# Editing a minibinder against an SMI1 / KNR4 family protein

A tryptophan on a strand, joined by aromatic helix residues and aspartate-rich loops, marks the site studied here on the SMI1 / KNR4 family protein of Rubripirellula obstinata. The binder was a helical miniprotein of 63 residues.

Target sequence: MVDRNSIRNLPAPQVLVDLIAANRWRHPGDDTLRKVVPMIRYPLRFLPSLEEMAFESATSIADDPKYSKLFREYRSSITTDTRDLPWLNMDRAFFVATNKVPGDDLAIALDYRTSATNPRVVASEWTDDGVLWCPVAATFTEFVDLIDL

Starting binder: MEGLSLEERRRAYREALAYIRALLDRLADTGERPSEEEYERVKRWADEFGSPQMKFILKVLRR

All structures and effects on binding described here came from computer prediction, not laboratory measurement. Each round edited the incumbent, the best design so far, and was judged against it. Edited positions always belong to the binder.

## Round 1

Under D to F at position 25, predicted binding was essentially unaffected. In the first helix, D25 had rested against target Y67. The phenylalanine kept that contact and reached target D64, while binder I57 lost target F71. Gain and loss may have cancelled, and the starting design remained the incumbent.

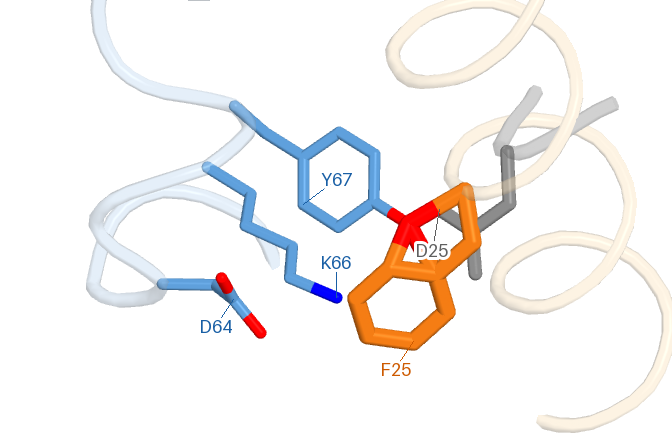
D to F at position 25 near target D64, K66 and Y67, with the old side chain gray, the new one orange and target residues blue. Throughout, dashed lines are the polar contacts of just the one model drawn; the discussion ignores those that don't recur across predictions.

## Round 2

Together, R to F at position 9, L to S at position 24 and D to N at position 25 greatly weakened predicted affinity. Binder R9 had hydrogen-bonded to the backbone of target P102, while L24 and D25 had touched target F71 and Y67. The variant could not be placed reliably, so blame could not be assigned, and it was discarded.

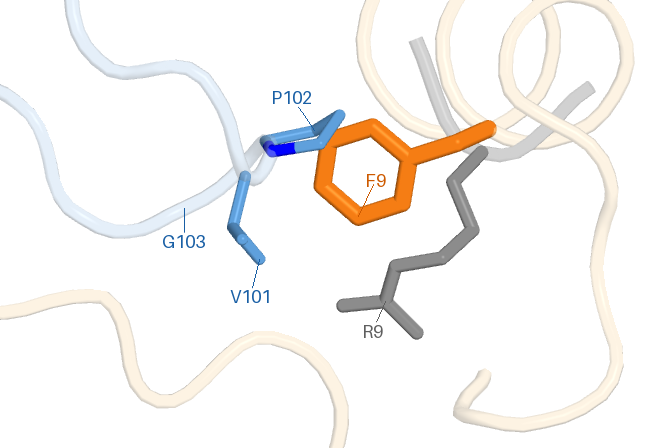
R to F at position 9, laid onto the earlier pose beside target V101, P102 and G103.

## Round 3

The variant with P to G at position 52 showed sharply reduced predicted binding and was dropped. At the start of the third helix, P52 had lain against target D105 and W126. With glycine, no dependable complex emerged. Proline offers a nonpolar ring and a restrained backbone, and losing either could have mattered.

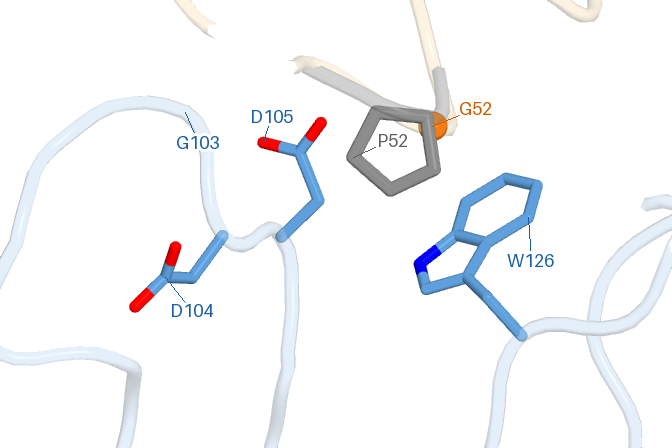
P to G at position 52, with target G103, D104, D105 and W126.

## Round 4

All told, the variant with R to F at position 14, R to F at position 21 and F to L at position 56 was predicted to bind no differently. Position 14 moved from target F55 to T59. Position 21, which had only grazed target T59, now met I61, Y67 and F71. Position 56 kept target Y74 and exchanged D129 for W126.

Salt bridges appeared from binder R10 to target E56 and from binder D25 to target K66, but R10 lost its hydrogen bond to the target's K100 backbone. The added contacts brought no net gain, and the incumbent stayed.

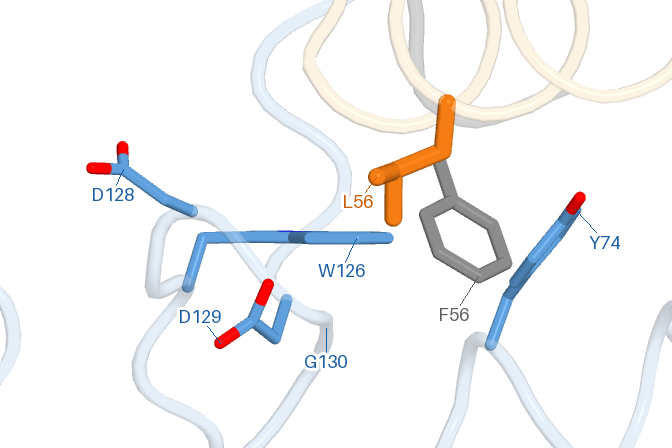
F to L at position 56, with target Y74, W126 and D129.

## Round 5

The variant with Y to M at position 13 showed poorer predicted binding and was set aside. From the first helix, Y13 had covered target P102 and G103 and hydrogen-bonded to D105. Methionine still reached the first two but had no hydroxyl for the aspartate. That lost bond probably contributed, although binder L6, S51 and I57 also shed contacts.

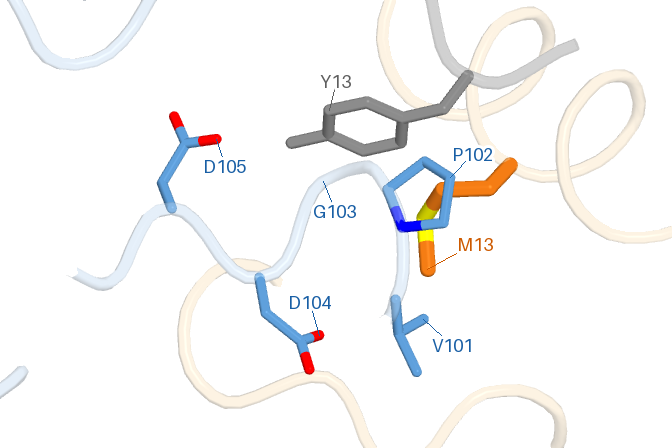
Y to M at position 13, with target P102, G103 and D105.

## Round 6

As a result of L to N at position 6, R to H at position 14 and F to L at position 56, predicted affinity rose. All three were carried forward in a new incumbent.

Where R14 had simply touched target F55, histidine touched F55 and T59 and hydrogen-bonded to E56, a pairing suited to its polar ring. L56 sat against target F71 and Y74, leaving D129, which gave the nonpolar side chain a more aromatic setting. N6 only skimmed target K100, against which leucine had rested. The salt bridges seen in round 4 formed again, and binder L24 reached target I61. No single edit could be credited, and L56 had also been part of that round's neutral variant.

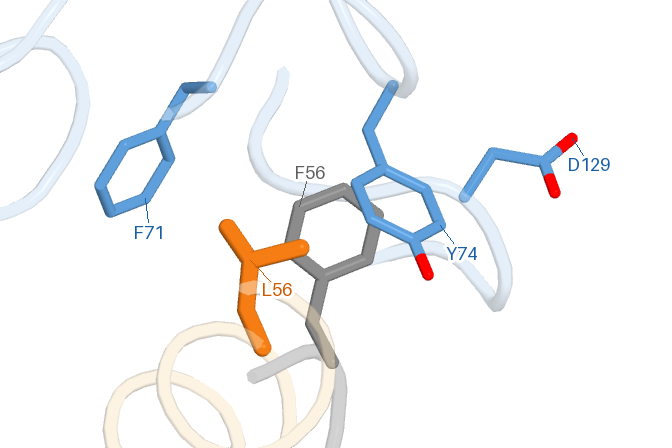
F to L at position 56, with target F71, Y74 and D129.

## Round 7

Under R to Y at position 10, D to V at position 25 and S to K at position 51, predicted binding was far worse. In the incumbent, R10 paired with target E56 despite the nearby positive R45, D25 bonded to target K66 and Y67, and the loop residue S51 hydrogen-bonded to target D105. The rejected variant had no trustworthy placement. Any of these polar links might have been the costly loss.

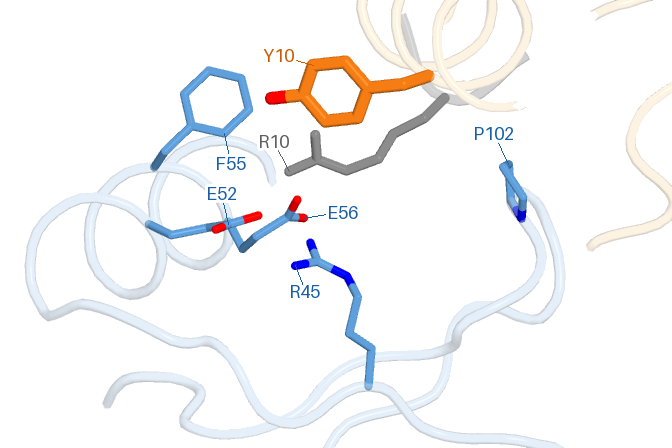
R to Y at position 10, laid onto the earlier pose near target R45, F55 and E56.

## Round 8

The edit A to V at position 28 greatly weakened predicted affinity and was not kept. Alanine had brushed target L70, and valine brushed K66 and Y67 instead. Binder L24 lost target I61, and binder L56 lost target F71. These shifts hardly explained so large a drop, though valine's branched side chain may have suited the first helix poorly.

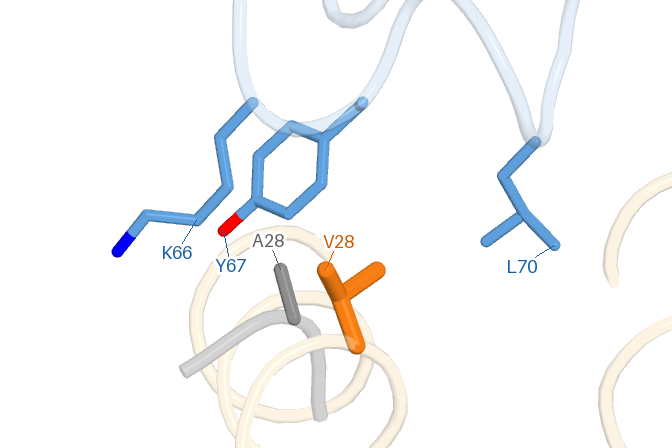
A to V at position 28, with target K66, Y67 and L70.

## Round 9

The variant with A to L at position 12 showed greatly improved predicted binding and became the incumbent. Neither side chain at this first-helix position made lasting contact with the target. Elsewhere, binder Q53 gained a hydrogen bond to the backbone of target T59, and binder L24 lost target I61. The contacts did not account for the size of the gain. Leucine may have acted indirectly, by steadying the binder's own fold.

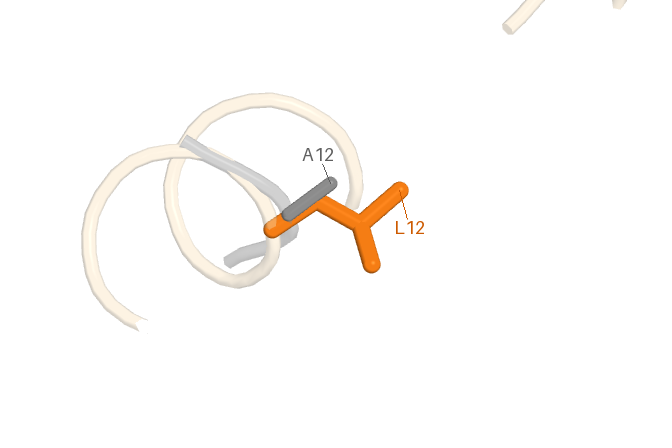
A to L at position 12, with no target residue close enough to draw.

## Round 10

All told, the variant with R to K at position 21 was predicted to bind far more weakly, and arginine was retained. In this incumbent, R21 hydrogen-bonded to the backbone of target A58, lay along I61 and formed a salt bridge with D64. Lysine kept I61 but switched to the T59 backbone and lost the bridge, while binder Q53 and L56 lost target T59 and W126, respectively. Charge alone seemed insufficient, perhaps because arginine's longer, forked side chain can span separate acceptors.

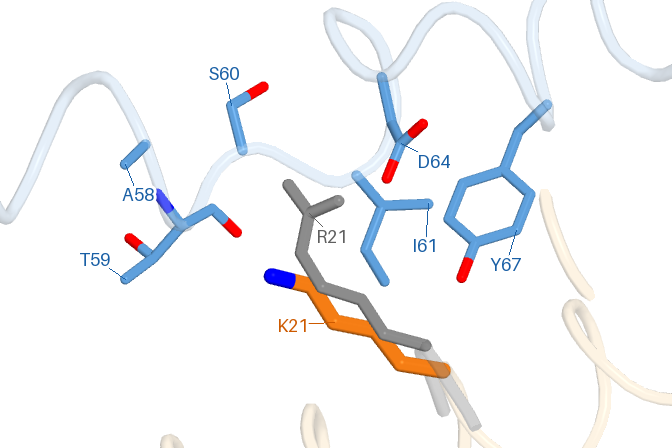
R to K at position 21, with target A58, T59, I61 and D64.

## Round 11

The variant with R to F at position 21 showed much poorer predicted binding and was also rejected. Phenylalanine kept target I61 but could not bond to A58 or D64. Binder R10 lost its hydrogen bonds to the target's N99 and K100 backbone, and binder H14 lost target F55. The same edit had been tolerated among others in round 4, possibly because R21 then had few interactions to lose.

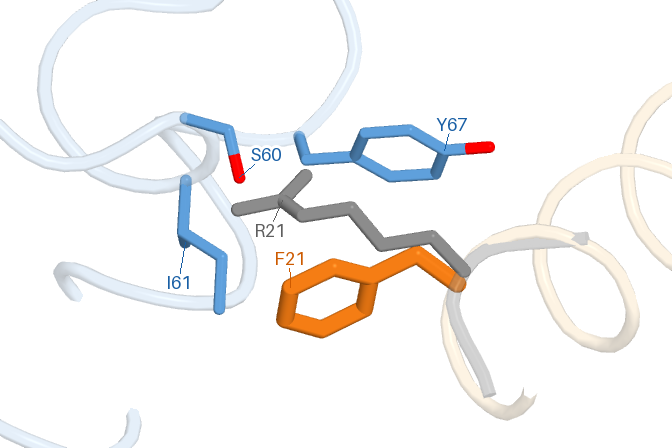
R to F at position 21, with the old binder laid onto the new pose near target S60, I61 and Y67.

## Round 12

As a result of R to E at position 9, D to L at position 25 and R to E at position 63, predicted affinity fell steeply, and the incumbent held. E9 settled against target P102, which arginine had only skimmed. L25 gave up target K66 and Y67, and the terminal E63 left target Y74. Binder N6 and R10 also lost hydrogen bonds to the target's backbone. Extra negative charge facing an acidic site may have hurt, but the edits were not separated.

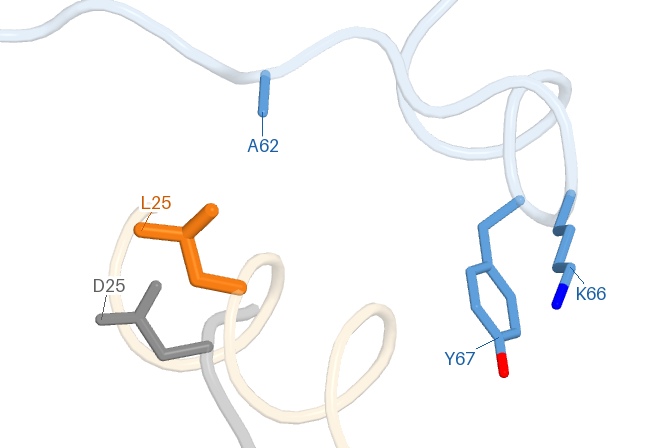
D to L at position 25, with target A62, K66 and Y67.

## Round 13

Under L to P at position 17, predicted binding was far worse, so leucine stayed. L17 had nestled against target T59 and I61, whereas the variant yielded no credible complex. Proline lacks the backbone hydrogen a helix needs, so it probably distorted the first helix as well as removing nonpolar contact.

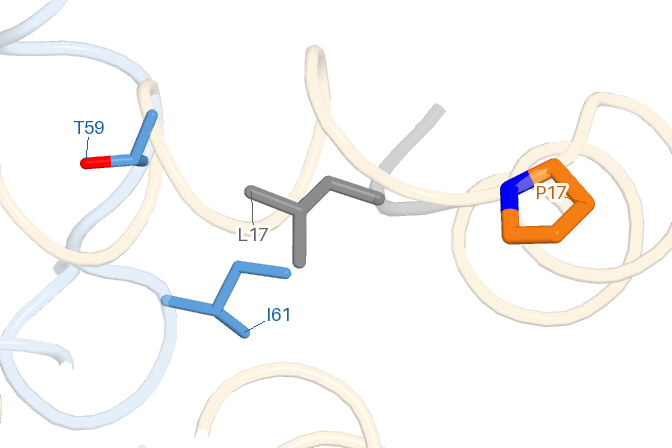
L to P at position 17, laid onto the earlier pose beside target T59 and I61.

## Round 14

Combining L to A at position 17, L to R at position 24 and L to F at position 56 greatly weakened predicted affinity. The leucines had contacted target T59 and I61, target Y67, and target F71, Y74 and W126, respectively. The discarded variant could not be positioned with confidence. Shrinking, charging or enlarging a leucine could each have spoiled the fit, although the starting design had accommodated F56.

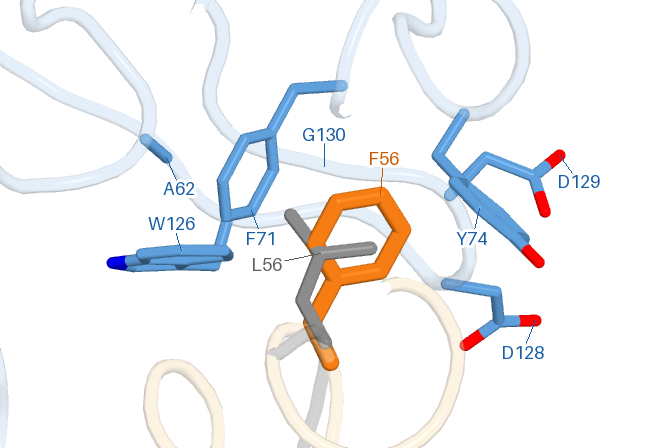
L to F at position 56, laid onto the earlier pose near target F71, Y74 and W126.

## Round 15

The variant with R to Y at position 9, P to S at position 52 and I to V at position 57 showed sharply reduced predicted binding and was dropped. Binder R9 had been marginal, but P52 had lain against target D105 and W126, and I57 against target I61 and F71. The new arrangement was too uncertain to read. Round 3 made the lost proline a plausible cause, without clearing the other edits.

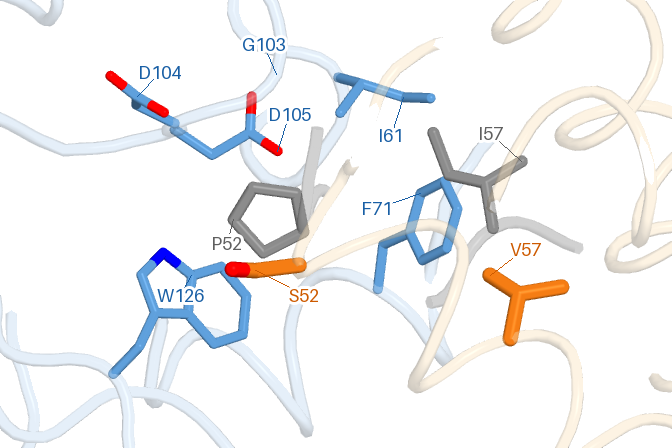
P to S at position 52 and I to V at position 57, with target I61, F71, D105 and W126.

## Round 16

All told, the variant with L to M at position 24 was predicted to bind far more weakly and was not kept. Leucine had leaned on target Y67, while methionine turned to F71. Binder R10, L17 and R21 lost contacts with target N99, I61 and A58, respectively. The longer, unbranched side chain may have shifted how the first helix sat.

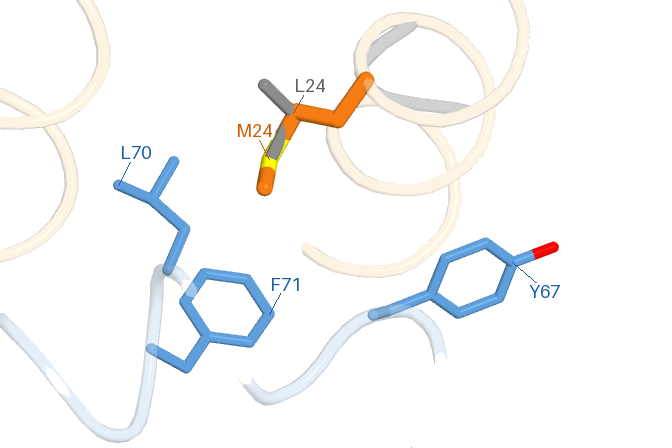
L to M at position 24, with the old binder laid onto the new pose near target Y67, L70 and F71.

## The resulting design

The best design was the incumbent from round 9, carrying N6, L12, H14 and L56. It was predicted to bind far better than the start, with a confidently modelled interface.

Final binder: MEGLSNEERRRLYHEALAYIRALLDRLADTGERPSEEEYERVKRWADEFGSPQMKLILKVLRR

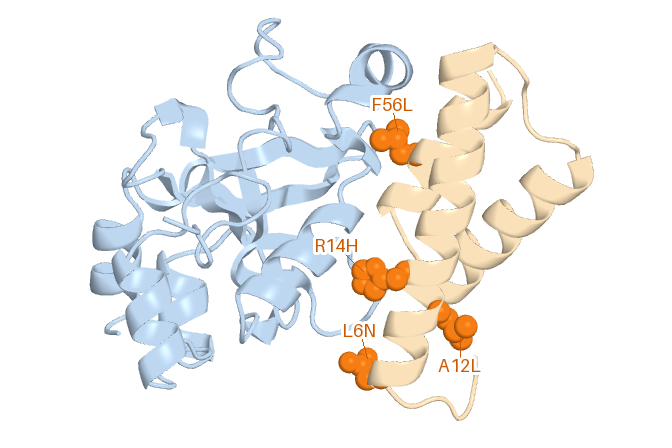
The whole final complex, with the target pale blue, the binder pale orange and side chains that differ from the start as orange spheres.

## What the target wants

The predictions favored aliphatic side chains at binder positions 17, 24, 56, 57 and 60, covering target I61, Y67, L70, F71 and Y74, with proline at 52 against target W126. Leucine at 12 helped without steady target contact.

Around that surface, the favored design placed specific polar partners. Binder Y13, S51 and Q53 converged on target D105, R10 and H14 engaged target E56, R21 linked target A58 and D64, and D25 paired with target K66. Single edits best supported tyrosine at 13, arginine at 21, leucine at 24 and proline at 52, while the other interface assignments rested mainly on contacts or combined edits.

The predictions argued against proline at 17, glycine at 52, valine at 28 and methionine at 13 or 24. Once R21 was engaged, they favored keeping it over even so similar a residue as lysine.